The target is the quinol monooxygenase YgiN from Granulicella, or possibly one domain of it. The site is mostly helical, with small and hydrophobic side chains set among polar ones and a loop along one edge. The binder is a nanobody, numbered sequentially along its chain rather than by an antibody scheme.

Target sequence: MAFFGGGEKVQVVAEIHARTGCKEAVRAMLTALVVPSRKENGCKQYHLHEDTKNPGSFDTCEEWASEALLEEHLGRAKQTLEQAEPLLDGDLKLVVLKLLV

Starting nanobody: QVQLQESGGGLVQAGGSLRLSCAASGTIPNVIFMGWYRQAPGKEREFVATILEDGSTDYADSVKGRFTISRDNAKNTVYLQMNSLKPEDTAVYYCAVFILDEGVYSYWGQGTQVTVSS

Every structure and binding effect described here is computed, not measured. At the start, the binder's CDR2 lies against target G21 to A25, CDR1 reaches A25, A28, A32 and L87, and CDR3 runs from M29 and L33 across to T80, Q83 and A84. Framework residues Y37 and F47 also meet target L87.

## Trial 1: positions 103 and 106

If we introduce G to A at position 103 and S to L at position 106, we see much looser predicted binding. L106 rests against target Q83 but loses the serine's hydrogen bonds to it, and A103 makes no steady contact. Leucine may be too bulky here, though the pairing leaves that uncertain. We keep the starting design.

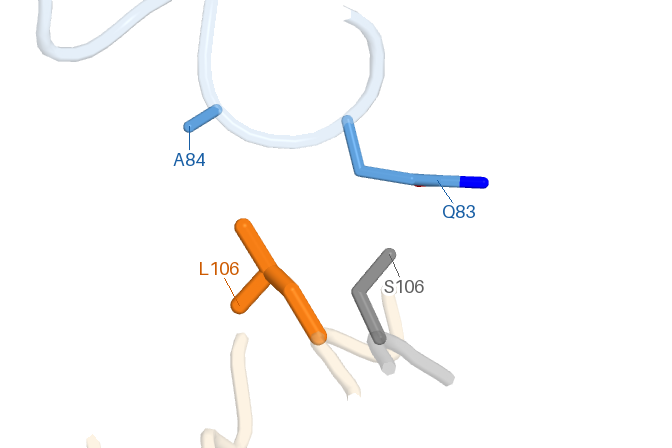
S to L at position 106 beside target Q83 and A84, with the old side chain gray, the new one orange and target residues blue. Throughout, dashed lines are the polar contacts of just the one model drawn; a bond that most other predictions lack is treated as absent in the text.

## Trial 2: positions 102 and 106

E to D at position 102 with S to A at position 106 produces much tighter predicted binding. A106 also gives up the hydrogen bonds and packs against target Q83, but now binder W108 bonds to that glutamine. D102 only grazes target P36. A small residue at 106 may let its neighbours settle, although neither edit is isolated. This becomes the working design.

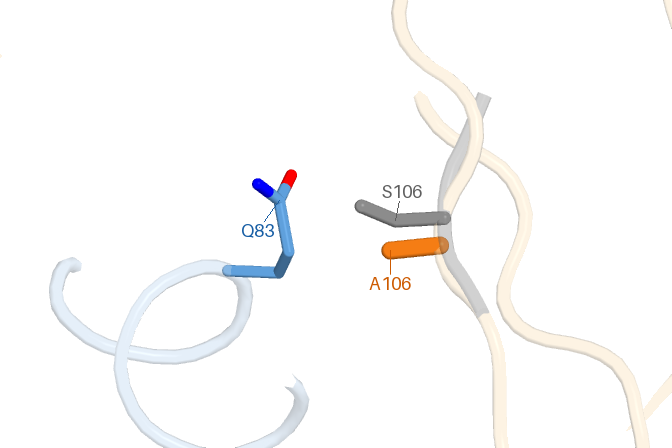
S to A at position 106, with target Q83.

## Trial 3: positions 59 and 102

The effect of Y to F at position 59 and D to S at position 102 is that predicted binding gets weaker. Position 59 skims target G21 either way, while S102 loses the faint touch on target P36. Binder W108 also loses its bond to target Q83. These contacts do not tell us which edit is responsible, and neither is kept.

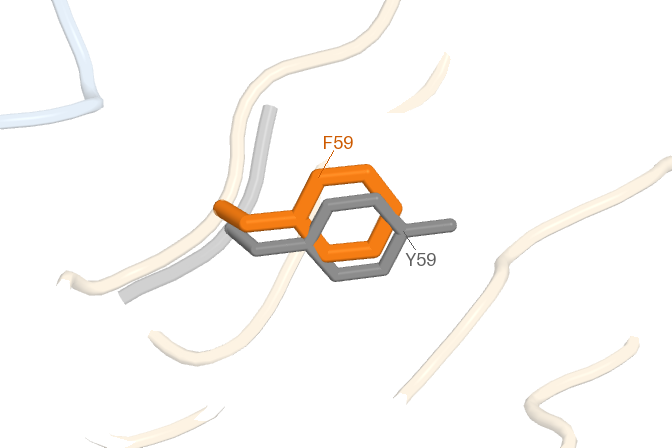
Y to F at position 59, with no target residue close enough to draw.

## Trial 4: position 58

D to E at position 58 is a predicted improvement on the working design. The aspartate hydrogen-bonds to the backbone of target E24; the glutamate bonds to the backbone of K23, E24 and A25 and adds packing on C22. The extra methylene probably brings the carboxylate within reach of amides at the start of the helix, outweighing the nearby like charge of target E24. We carry E58 forward.

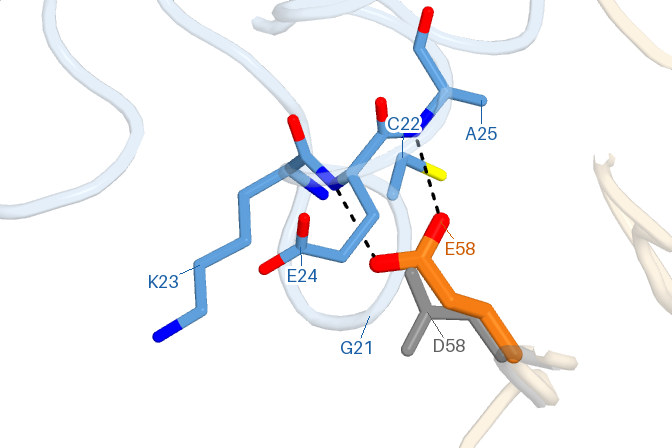
D to E at position 58, with target G21 through A25.

## Trial 5: position 56

S to T at position 56 leaves the nanobody an about equally good binder in the prediction. The serine has no steady contact, whereas threonine leans on target E24, apparently to little benefit. S56 stays.

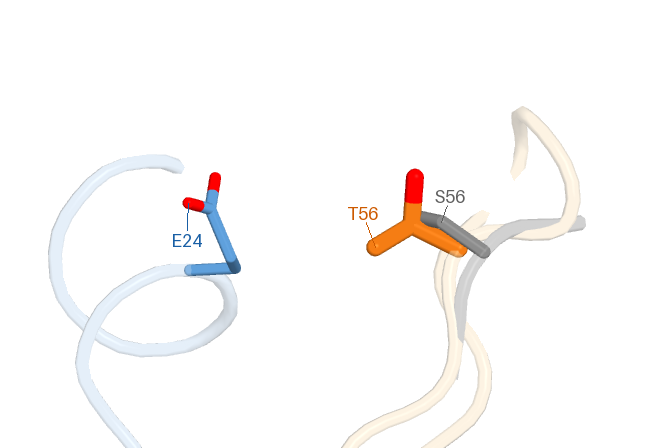
S to T at position 56, with target E24.

## Trial 6: positions 33 and 98

If we introduce F to V at position 33 and F to I at position 98, predicted binding loosens. V33 keeps target A25 but loses L87, and I98 keeps target M29 but loses Q83 and A84. The two rings seem to bridge the helices in a way these smaller, branched side chains cannot. Both phenylalanines stay.

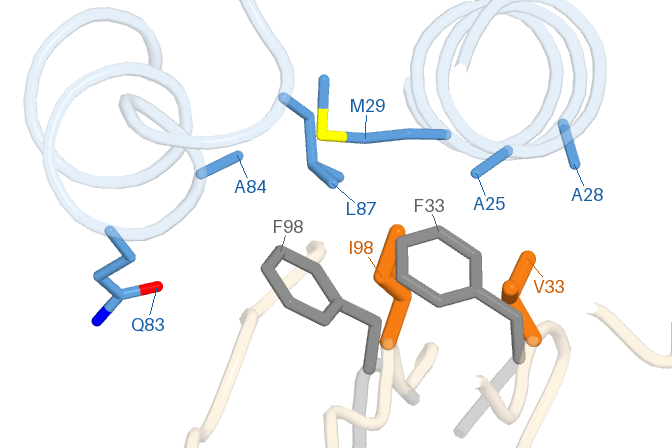
F to V at position 33 and F to I at position 98, with target A25, A28, M29, Q83, A84 and L87.

## Trial 7: position 58

What E to H at position 58 produces is weaker predicted binding. Histidine still touches target E24, but the backbone hydrogen bonds and the packing on G21 and C22 are gone. Removing the like charge evidently does not make up for losing a carboxylate that can accept several bonds at once. We retain E58.

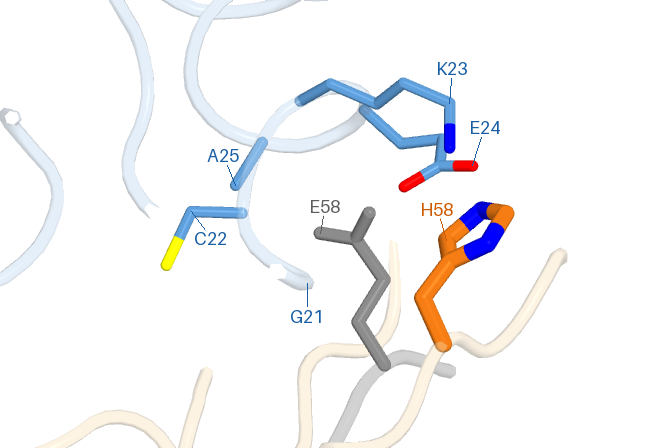
E to H at position 58, with target G21 through A25.

## Trial 8: positions 102 and 105

With D to E at position 102 and Y to L at position 105, binding is expected to weaken. Either acid just brushes target P36, and L105 grazes target Q83 where tyrosine had no steady contact. Binder F98 loses target M29 and binder V104 trades target A32 for M29, so the cost may lie in a shift of CDR3. Both edits are dropped.

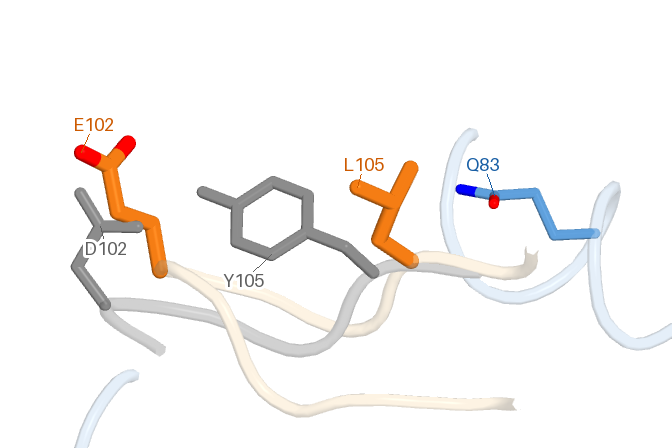
D to E at position 102 and Y to L at position 105, with target Q83.

## Trial 9: positions 102 and 104

D to V at position 102 with V to Q at position 104 is a large predicted step back from the working design. V104 packs against target A32, L33 and T80, and its backbone hydrogen-bonds to T80. Neither new residue holds a steady contact. A polar side chain on this largely hydrophobic patch is a plausible cause, though two things have changed. We keep neither edit.

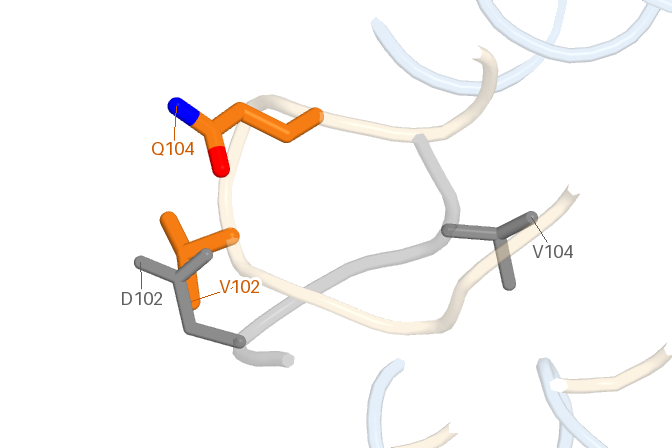
V to Q at position 104 and D to V at position 102, with the old binder laid onto the new pose and no target residue close enough to draw.

## Trial 10: positions 56 and 102

S to I at position 56 and D to E at position 102 leave predicted binding about the same. Isoleucine, like threonine, adds a contact with target E24, and E102 skims target P36 as the aspartate does. Unless the effects cancel, the choice of acid matters little, which points indirectly to A106 in trial 2 and L105 in trial 8. The working design stands.

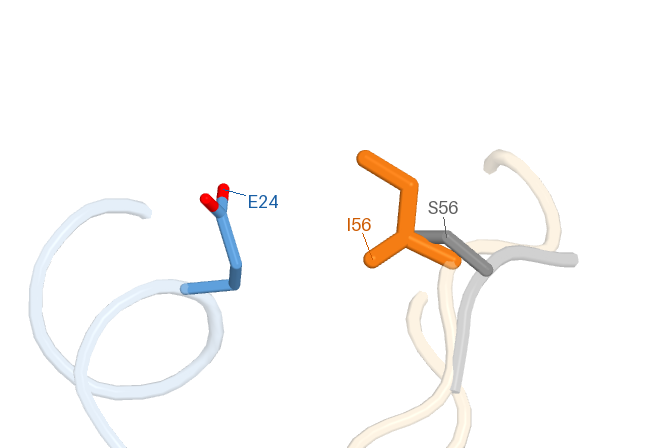
S to I at position 56, with target E24.

## Trial 11: position 104

If we introduce V to N at position 104, we see far looser predicted binding. Valine's packing on target A32, L33 and T80 disappears, along with the backbone bond to T80. This time the edit stands alone, and it agrees with the glutamine result: the patch appears to need a nonpolar partner. V104 stays.

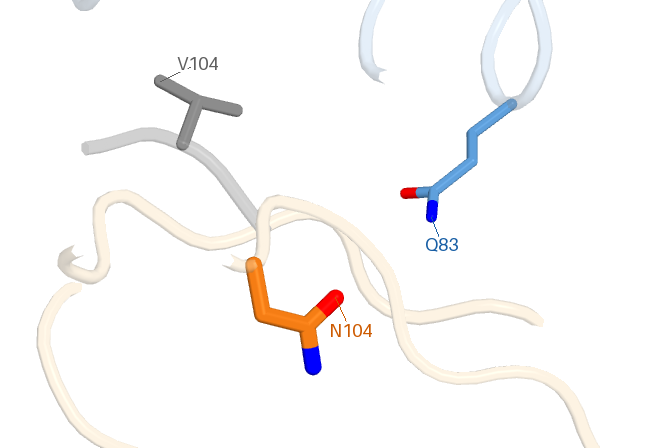
V to N at position 104, with target Q83 and the old binder laid onto the new pose.

## Trial 12: position 106

A to G at position 106 produces essentially unaltered predicted binding. Glycine exchanges alanine's packing on target Q83 for a backbone hydrogen bond to it. The methyl group thus seems dispensable, and leaving room may matter more. We stay with A106.

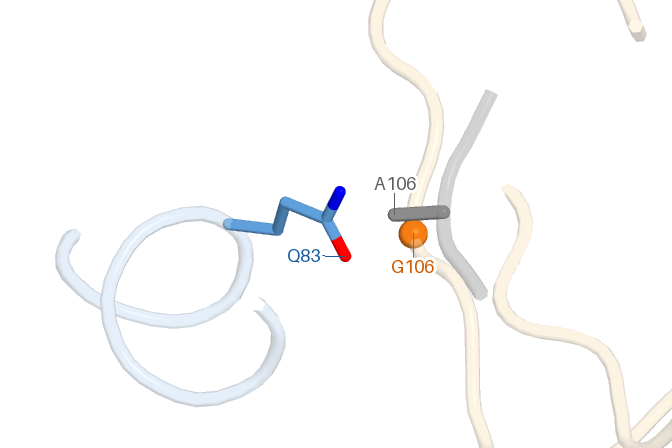
A to G at position 106, with target Q83.

## Trial 13: positions 33 and 52

The effect of F to Y at position 33 and L to Q at position 52 is that predicted binding gets much weaker. Y33 holds target A25 but loses L87, while Q52 loses leucine's contact with target E24. Both edits add polarity near the small, nonpolar target A25, and either could be at fault. Neither is carried forward.

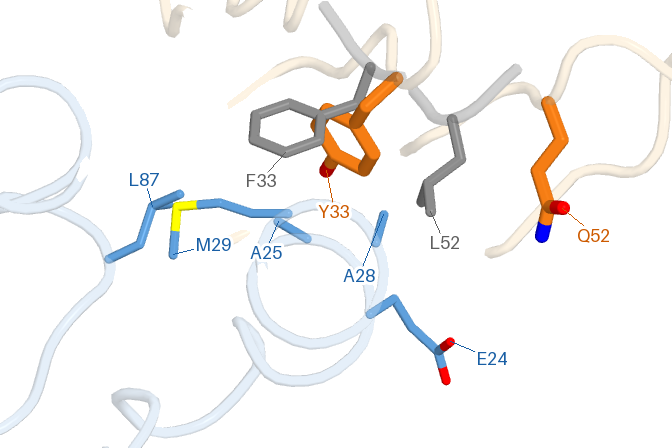
F to Y at position 33 and L to Q at position 52, with target E24, A25, A28, M29 and L87.

## Trial 14: positions 52 and 59

L to S at position 52 with Y to I at position 59 falls far below the working design in the prediction. S52 no longer meets target E24, and I59 loses the slight touch on target G21. Binder T50 and E58 both lose hold of target A25, suggesting that CDR2 sits less well as a whole. We discard the pair.

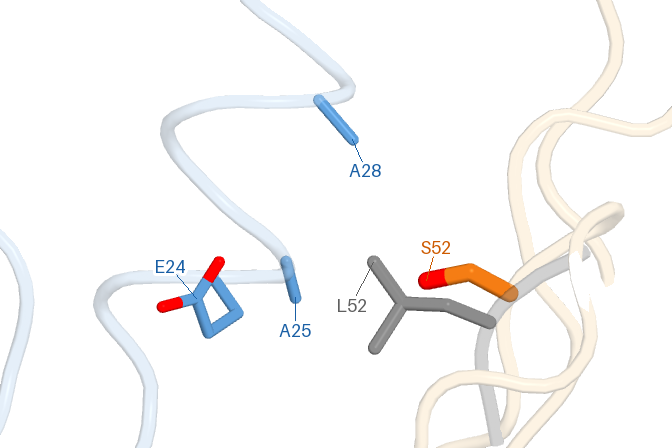
L to S at position 52, with target E24, A25 and A28.

## Trial 15: position 52

L to D at position 52 leaves the nanobody a much weaker predicted binder. The complex cannot be placed with confidence, so there are no new contacts to read. An acid where leucine meets target E24 would plausibly be repelled, and the glutamine and serine variants hint that losing hydrophobic bulk also hurts. L52 stays.

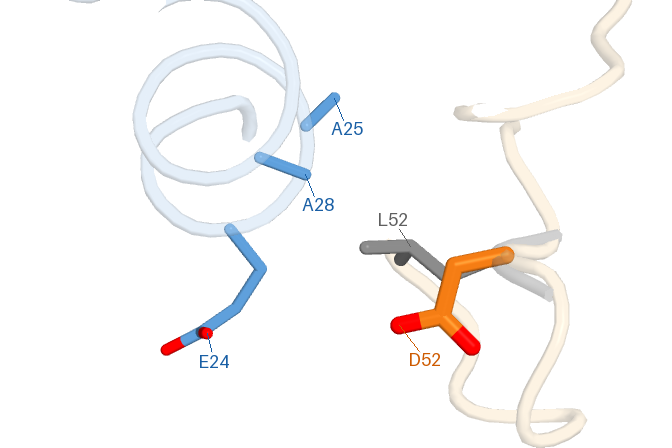
L to D at position 52 near target E24, A25 and A28, with the variant laid onto the earlier design's pose.

## Trial 16: position 103

If we introduce G to W at position 103, predicted binding tightens. Glycine hardly reaches target P36, whereas tryptophan packs against target L33, P36, E40, R76 and A77 and hydrogen-bonds to T80. The indole seems to fill unused space between the helices, offering both a broad nonpolar face and a hydrogen-bond donor. This becomes the working design.

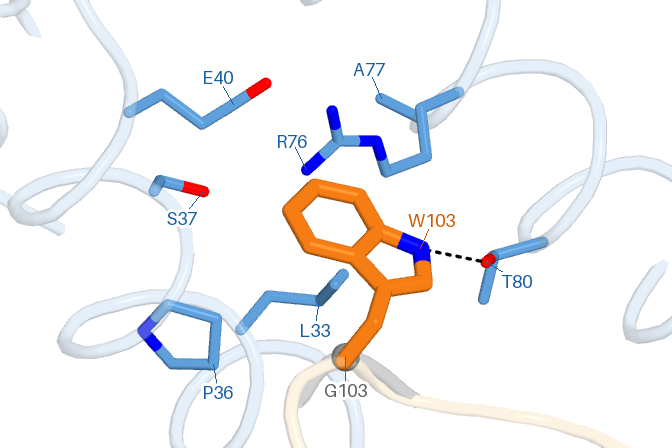
G to W at position 103, with target L33, P36, S37, E40, R76, A77 and T80.

## Trial 17: positions 98 and 100

What F to L at position 98 and L to I at position 100 produce is weaker predicted binding. I100 keeps leucine's contacts with target A32 and P36. L98 holds target M29 but loses Q83 and A84, just as isoleucine does in trial 6, and binder W108 loses its bond to target Q83. The missing ring is the likelier cause, though it is never tested alone. Neither edit is kept.

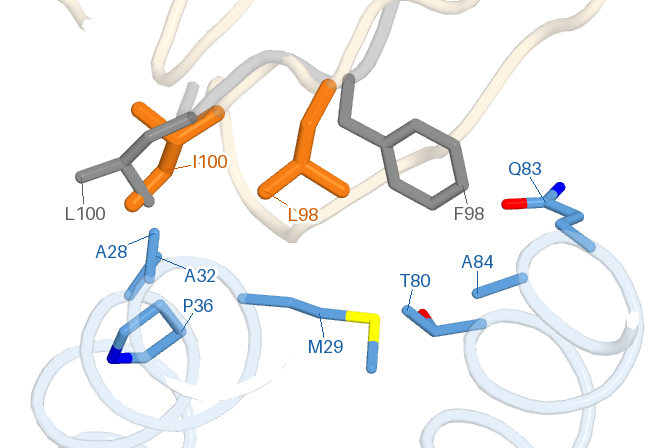
F to L at position 98 and L to I at position 100, with target A28, M29, A32, P36, T80, Q83 and A84.

## The final design

The best design is that of trial 16, carrying D to E at position 58, E to D at position 102, G to W at position 103 and S to A at position 106. Its modelled interface is confident, and its predicted binding is far better than at the start.

Final nanobody: QVQLQESGGGLVQAGGSLRLSCAASGTIPNVIFMGWYRQAPGKEREFVATILEDGSTEYADSVKGRFTISRDNAKNTVYLQMNSLKPEDTAVYYCAVFILDDWVYAYWGQGTQVTVSS

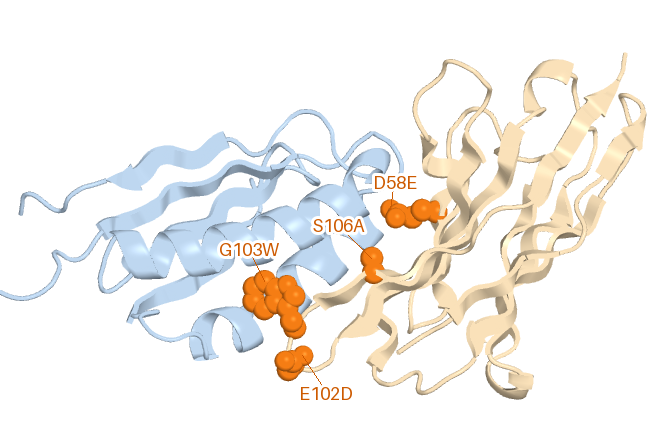
The whole final complex, with the target pale blue, the binder pale orange and side chains that differ from the start as orange spheres.

## What this target wants

The predictions favor a largely hydrophobic binding face with a few well-placed hydrogen bonds. In CDR2, they favor glutamate at 58 to reach the backbone of target K23 to A25, and leucine at 52 against target E24. In CDR3, they favor tryptophan at 103 between the helices, valine at 104 on target A32, L33 and T80, and alanine or glycine at 106 beside target Q83. Phenylalanines at 33 and 98 appear to bridge the helices, though that evidence comes from paired edits.

Binder position 56 seems tolerant, as does the choice of acid at 102, so an added contact is not in itself a gain. The predictions argue most strongly against polar side chains at 104 and polar or acidic ones at 52. They also disfavor histidine at 58 and, less certainly, bulk at 106 or replacing either phenylalanine.